Interviewer: What surface does this minibinder cover on its target, an SRPBCC family protein?

Designer: A largely hydrophobic patch of helix, strand and loop, with charged residues at its edges. These structures and outcomes come from structure prediction, not measurement, and real binding may differ.

Interviewer: The target sequence is: MVEARSDVILPVSPEAAFAAVSDLDHADWLPAVRGVRHIGGPSGGVGARYEVEAGFVGRHLRGVLVCRELSPPRRLVMVLEEGLDLTITVDVAAAGGGCSVEIAARYSVGSGPLAGAVERASQGAARRETARACEQLAGRFGRKVNQQRPA

The starting binder is: SKEKREEMKEIIKDLIKEFLFKFFPFPVDDSIFKLFAKLPKESLEYLVKNASKELVEKFKKLAGDFSEEELKEILLEALKEVKKEVQ

Structure prediction before any mutation:
């Protein structure tokens, strides 16, 4: 099982951050994803199904993410409907005058004796992509952490 | 034969591509190719175990025509070619 997580502090309320991450029709914070389209189930609710298109050199990946858990303003869980056992978890908590958002990915890469080595080889890529998701989410809400703030 | 070797290389390339598009949900980097090249026998076994039935059947029909050493060489060639296609 590969598990990677990253977190970011945002200058908005937990409710505002959660509304943004749970609006998957406008998921511009997902790195490599080129398109997301709601295709079934209750929009913005548990059981909502989203067709996603991710871009890689050489080929596009297509898949269906399903909302498994939606607990505003705290937690969102999405799973891949078939194929890879992938779970994406977003946790939001109050932090100072804003919030903390944690984005985690968990998945397995099949079975067999080499599967553990494949998981270990994937760990760096998984960490980079969760970190990029956090960075893109921060960019959506304004300036980067190291930017000047008005006095 | 040369024709059979080329056919086997295409099958092994398809095994690698199927894995990458199905089981590697992140942008491809060198780490997975380095792993497969370091352990080619184990990698081929892993790729076959996790492949679609159709692709496994194609592989098994031809696998008996090749020694373990030949399959290793073909896998290494296939890895180089797929790496170029996806990078």
């Amino acid at each position: 099982m590969v598990e990677a997580r990253s977190d970011v502090i945002l200058p908005v309320s937990p409710e505002a951050a959660f509304a943004a991450v749970s609006d998957l029709d406008h998921a511009d914070w997902l790195p490599a994803v080129r398109g997301v389209r709601h295709i079934g189930g209750p929009s913005g609710g548990v059981g909502a199904r989203y067709e996603v298109e991710a871009g890689f050199v050489g080929r596009h990946l297509r898949g269906v993410l399903v909302c498994r858990e939606l607990s505003p303003p705290r937690r969102l869980v999405m799973v891949l409907e078939e194929g890879l056992d992938l779970t994406i978890t977003v946790d939001v908590a109050a932090a100072g005058g804003g919030c903390s958002v944690e984005i985690a990915a968990r998945y397995s890469v099949g079975s067999g004796p080499l599967a553990g080595a494949v998981e270990r080889a994937s760990q760096g890529a998984a960490r980079r992509e969760t970190a990029r998701a956090c960075e893109q989410l921060a960019g959506r809400f304004g300036r980067k952490v190291n930017q000047q703030r008005p006095a | 034969s040369k024709e059979k070797r080329e056919e086997m290389k295409e099958i092994i390339k398809d095994l690698i591509k199927e894995f990458l598009f199905k089981f590697f949900p992140f942008p491809v980097d060198d780490s997975i190719f380095k792993l497969f090249a370091k352990l080619p026998k184990e990698s081929l076994e892993y790729l076959v175990k996790n492949a679609s039935k159709e692709l496994v059947e194609k592989f098994k029909k031809l696998a008996g025509d090749f020694s373990e050493e030949e399959l290793k060489e073909i896998l290494l060639e296939a890895l180089k070619e797929v790496k170029k296609e996806v990078q």

How do they meet?

Designer: The binder's first helix and following loop reach from target R59 and L61 to Y107 and R128. Its second and third helices cover target L114, V118 and the preceding loop.

Interviewer: The first step swaps three binder residues: L20F, F21V and F36L. What happens?

Designer: Predicted binding is reduced, so the starting design stays. F20 finds target F56, but the smaller V21 and L36 retreat from target R59 and V118. Those losses may outweigh the gain.

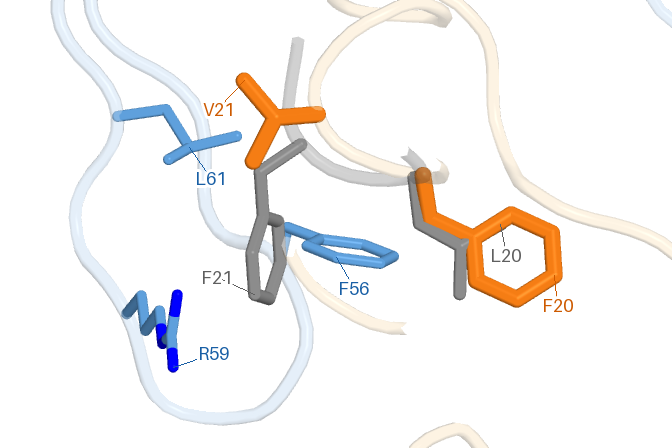
F21V and L20F near target F56, R59 and L61, with old side chains gray, new ones orange and target residues blue. Each close-up shows one of several predicted models, with close polar atoms joined by dashes; the discussion ignores those that don't recur across predictions.

Interviewer: What about L35E and F36Y, in the second helix?

Designer: That ranks far lower, and no reliable complex is predicted. The original pair covers target L114, A117 and V118, greasy side chains that probably make poor neighbors for a carboxylate or hydroxyl.

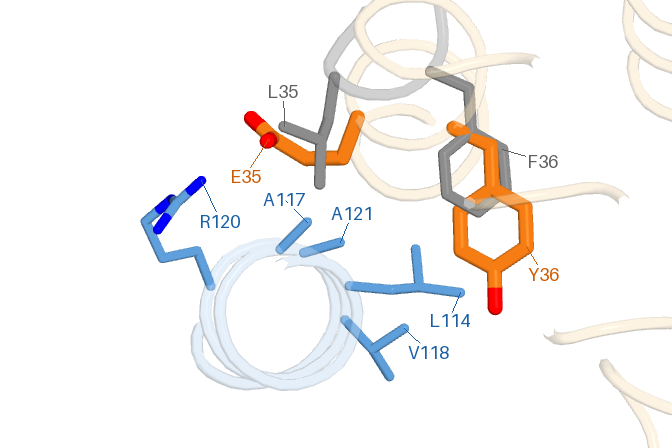
L35E and F36Y beside target L114, A117 and V118.

Interviewer: And F19I, F24W, V28A and N50L together?

Designer: Predicted affinity falls. W24 and A28 reach target A54 and F56, but I19 leaves target V118, and L50 cannot keep asparagine's hydrogen bond to the target's S111 backbone. No single swap can be blamed.

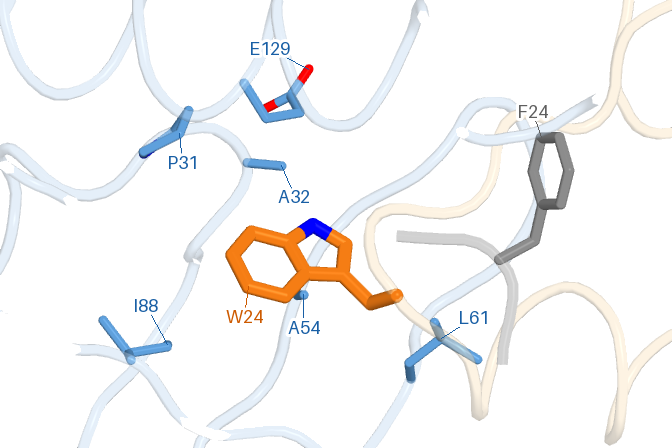
F24W near target A54 and L61, with the old binder laid onto the new pose.

Interviewer: Suppose L20F and F21V return, with E18D and P27G.

Designer: Predicted binding is improved, making this the best design so far. D18 and the binder's D14 form salt bridges with target R59. F20 meets target F56, V21 holds R59 and L61, and G27 gives up proline's contact with target E129. Since L20F and F21V also appear in the lower-ranked first step, their company evidently matters, whether the new swaps or the retained F36.

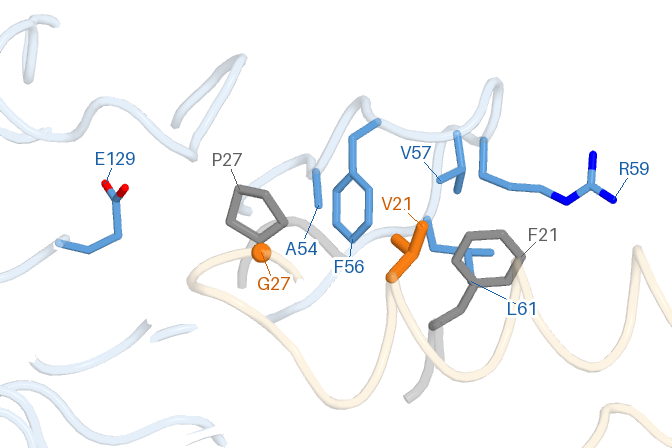
F21V and P27G with target F56, R59, L61 and E129.

Interviewer: From there, how do V28A and E42M fare?

Designer: They rank lower and are dropped. A28 still touches target F56, and M42 adds contact with target P113 and L114. The contacts don't explain the decline.

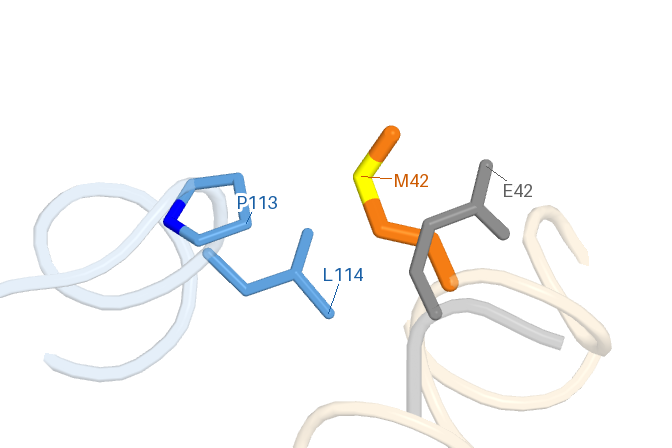
E42M beside target P113 and L114.

Interviewer: What do F26L and Y46F do?

Designer: Predicted binding is essentially unchanged, so neither is kept. In the loop, L26 reaches less of the target than the ring does, but retains Y107 and makes a backbone hydrogen bond with A126. F46 spreads onto target V109 and A115, perhaps compensating.

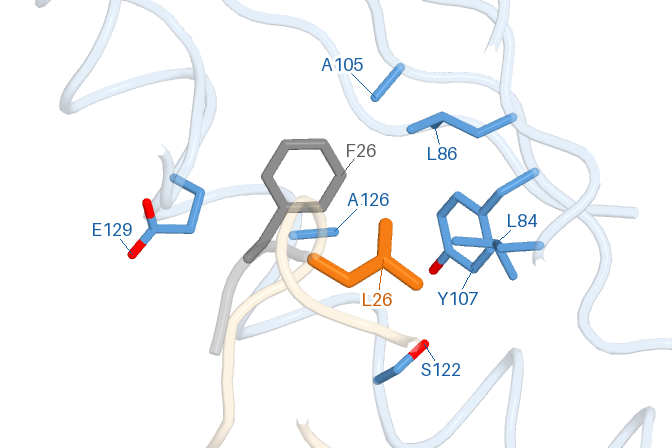
F26L among target L86, A105, Y107, A126 and E129.

Interviewer: Now D18E, V21F and G27N, two of which restore starting residues?

Designer: Predicted affinity drops, and we keep the best design so far. The binder shifts, with F21 against target F56 and R59, while N27 only grazes the target. Both salt bridges to R59 disappear. Glutamate has aspartate's charge, so geometry seems to matter here too.

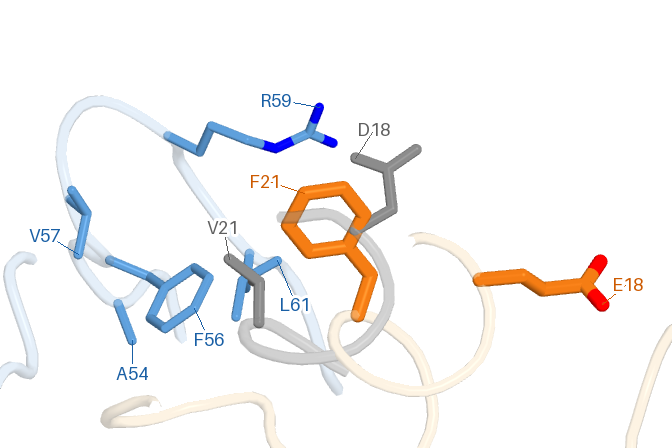
V21F and D18E near target F56, R59 and L61.

Interviewer: How about S52D, in a loop, and V86A, in the last helix?

Designer: This ranks higher and becomes the best design so far. D52 forms a salt bridge with target R59 as D14's lapses, and the small A86 meets target F56 where valine touched V57. The binder's K17 also reaches F56. Either charge pairing or a closer fit could be responsible.

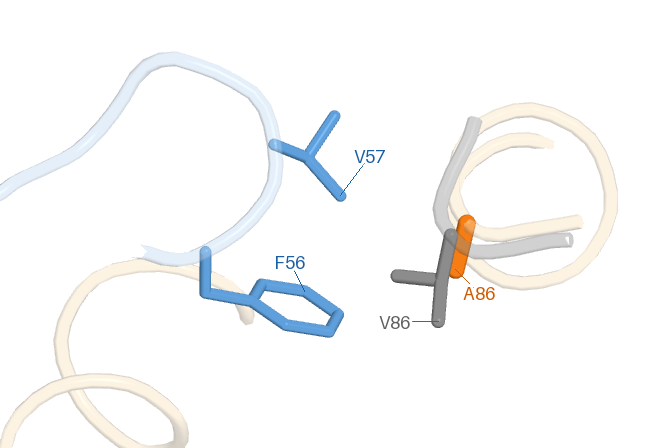
V86A beside target F56 and V57.

Interviewer: Take K17W, F19N, I32V and E42M next.

Designer: Predicted binding is reduced, and all are discarded. W17 loses target V57, N19 leaves V118, and V32 moves from V118 toward S122, while M42 settles against L114. D18's salt bridge to target R59 also breaks, a plausible cost among several.

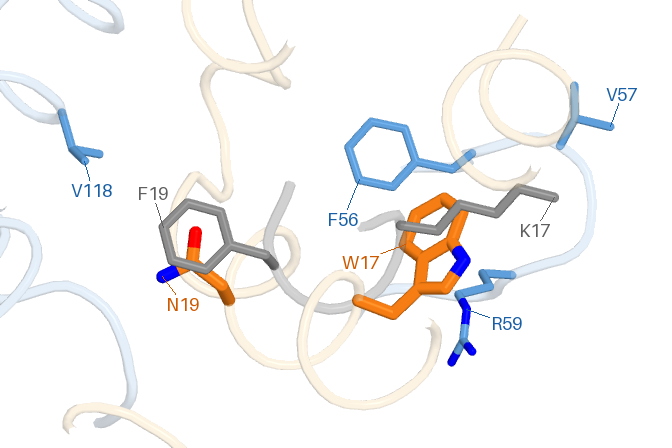
K17W and F19N with target F56, V57, R59 and V118.

Interviewer: What comes of K22M, G27M, D29S and A86W?

Designer: The design ranks lower, so we pass over it. M22 gains target L61, M27 makes little contact, and W86 stays against target F56. S29 trades a salt bridge with target R128 for a hydrogen bond to the A121 backbone, which may be a poor exchange.

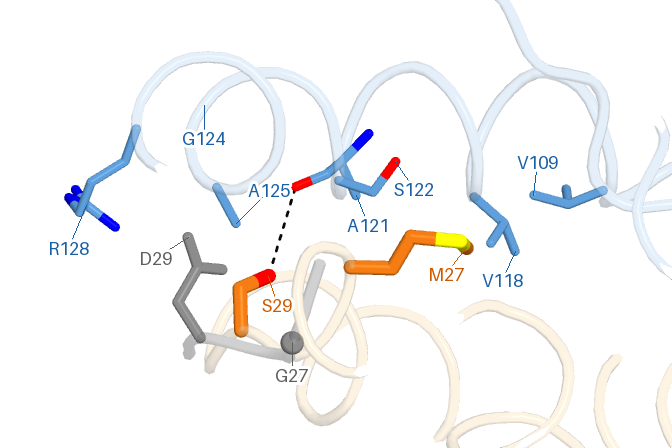
D29S and G27M near target A121, A125 and R128.

Interviewer: And the combination D18P, F24Y, S43W and Y46S?

Designer: Predicted affinity falls sharply, leaving no trustworthy placement to inspect. Proline removes an acid facing target R59 and may distort the first helix. Serine removes a ring covering target L114, A115 and V118. Added bulk at binder positions 24 and 43 could also contribute.

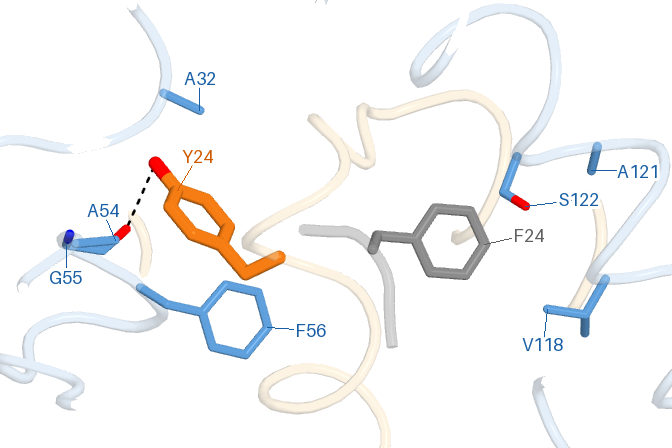
F24Y with target F56, V118 and S122.

Interviewer: What about K49L and N50H, in the third helix?

Designer: There is no clear change in predicted binding, so the best design so far stands. H50 lies against target G110 and S111 and hydrogen-bonds to the S111 backbone, while L49 only skims that loop. Extra contact brings no evident benefit.

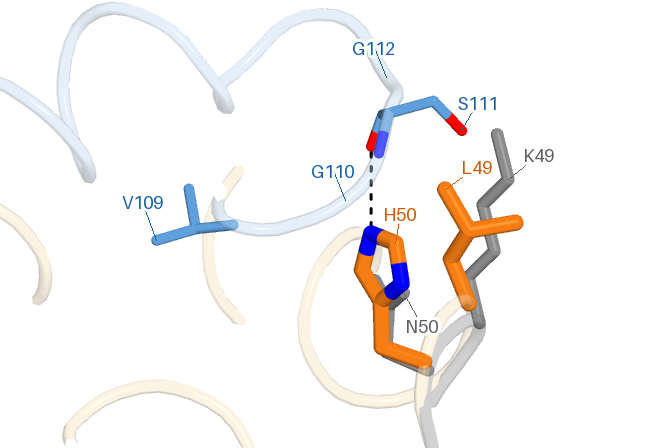
N50H and K49L along target V109 through G112.

Interviewer: Then K49L again, with F19E and L39K?

Designer: Predicted affinity rises, and all three carry forward. L49 rests against target S111, and D14 regains its salt bridge with target R59. E19 leaves target V118, and K39 remains peripheral. Charged residues may suit those positions if they face water, but no swap is isolated. Clearly the design can do without F19's contact.

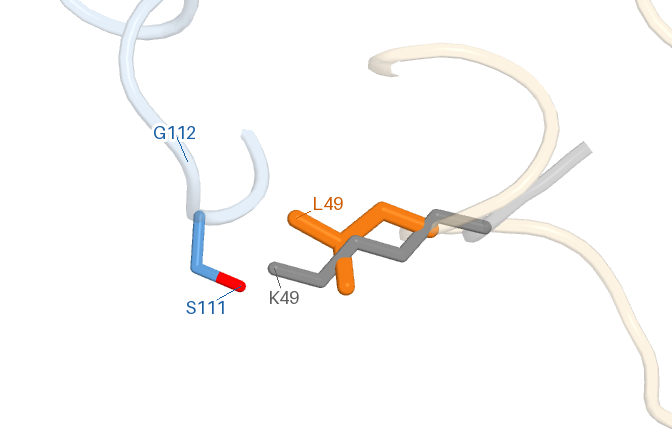
K49L beside target S111 and G112.

Interviewer: How does the second helix take S31N and I32R?

Designer: Predicted binding is greatly reduced, so the pair is rejected. N31 keeps its contact with target A121, and R32 even hydrogen-bonds to target S122. However, R32 also presses against target V118, and burying a charge there could cost more than the bond repays.

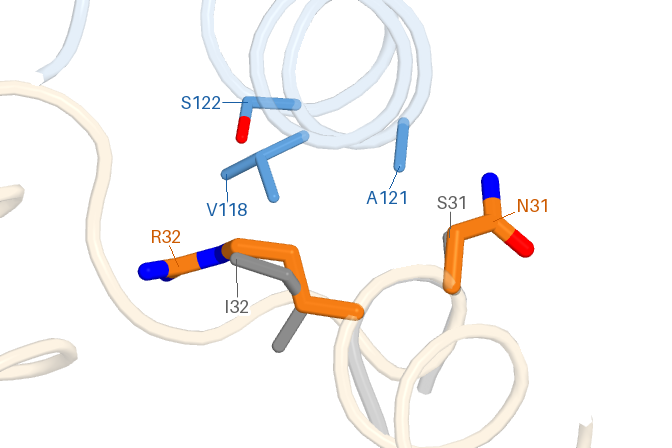
I32R and S31N against target V118, A121 and S122.

Interviewer: What follows from V21I, L49H and E85P?

Designer: A much lower ranking, so nothing is retained. V21 nestles against target A54, G55, F56 and L61, whereas I21 touches R59 and L61. The binder's K17 and F20 lose target F56, P85 loses V57, and H49 hydrogen-bonds to S111. The larger side chain or the helical proline may disturb the fit around F56.

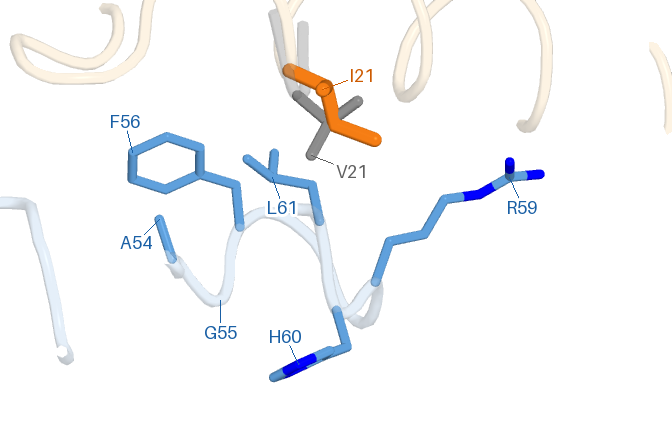
V21I near target A54, F56, R59 and L61.

Interviewer: Suppose Y46F returns, paired with D29N.

Designer: Predicted affinity declines, and both are set aside. N29, like serine earlier, bonds to the target's A121 backbone and loses the R128 salt bridge. F46 loses target L114 and V118, plus the hydrogen bond tyrosine now makes to the G110 backbone. Y46F appeared earlier in a neutral step, which casts suspicion on D29N, though the background differs.

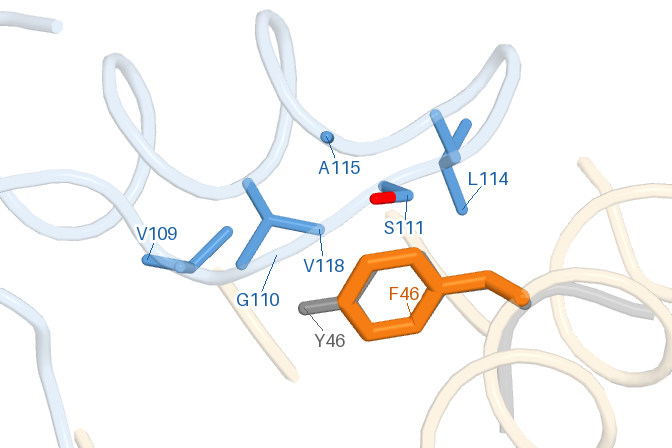
Y46F among target V109, G110, L114 and V118.

Interviewer: And S31N with I32K?

Designer: This ranks far lower as well, and is dropped. N31 still meets target A121, while K32 only brushes V118, A121 and S122. A positive charge again looks unsuitable, but both attempts include S31N, so position 32 may not be solely responsible.

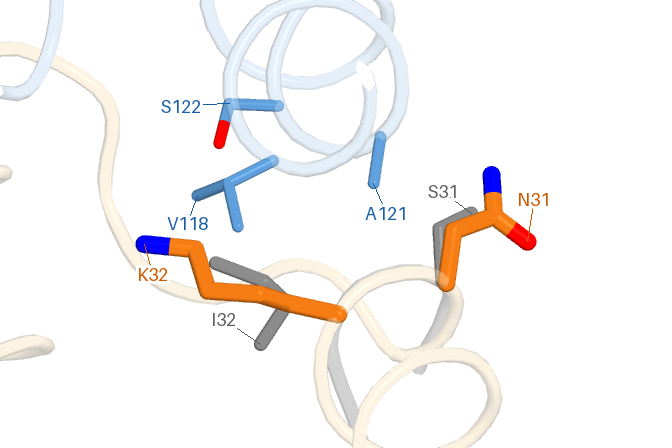
I32K and S31N beside target V118, A121 and S122.

Interviewer: What of F23V, F24Y, V28I and S43K?

Designer: Predicted binding drops steeply. F24 sits among target V52, A54, L61 and L80, but Y24 lies over by V118 and S122, and V23 loses target L84. I28 keeps target F56, and K43 gains L114. The hydroxyl may be unwelcome in that hydrophobic pocket, although the smaller V23 could also unsettle the loop.

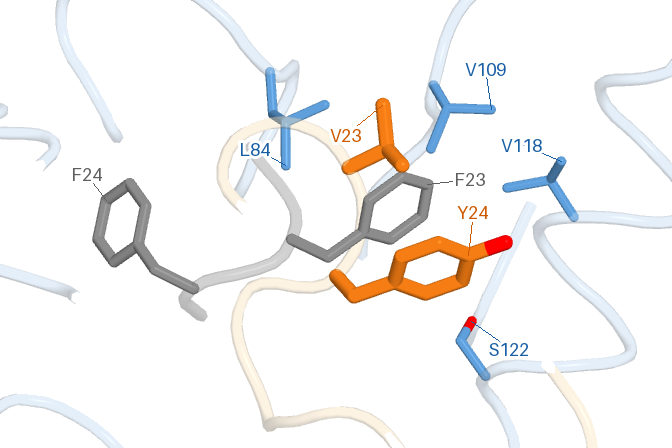
F24Y and F23V near target L84, V109, V118 and S122, with the old binder laid onto the new pose.

Interviewer: Which design comes out best overall?

Designer: The one carrying E18D, F19E, L20F, F21V, P27G, L39K, K49L, S52D and V86A. It ranks far higher than the start, and its predicted interface is confident.

Its sequence is: SKEKREEMKEIIKDLIKDEFVKFFPFGVDDSIFKLFAKKPKESLEYLVLNADKELVEKFKKLAGDFSEEELKEILLEALKEVKKEAQ

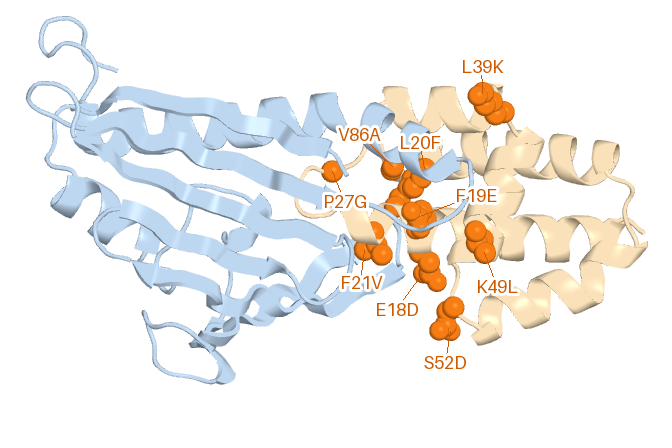
The final complex, with the target pale blue, the binder pale orange and side chains that differ from the start as orange spheres.

Interviewer: So what does this target want from a binder?

Designer: The predictions favor a hydrophobic center with acids at its edges. The binder's F23, F24, P25 and F26 cover the target around L61, L84 and Y107. F20, the compact V21 and A86 gather around target F56. L35, F36 and Y46 cover target V118 and its neighbors, while Y46 and N50 hydrogen-bond to the adjacent loop's backbone. Aspartates at binder positions 14 and 18 pair with target R59, and D29 pairs with R128.

The predictions disfavor charge at binder positions 32 and 35, larger side chains at 21 and 24, loss of the acid at 29, and proline in the contacting helices. Because the swaps come in groups, each of those preferences remains an inference.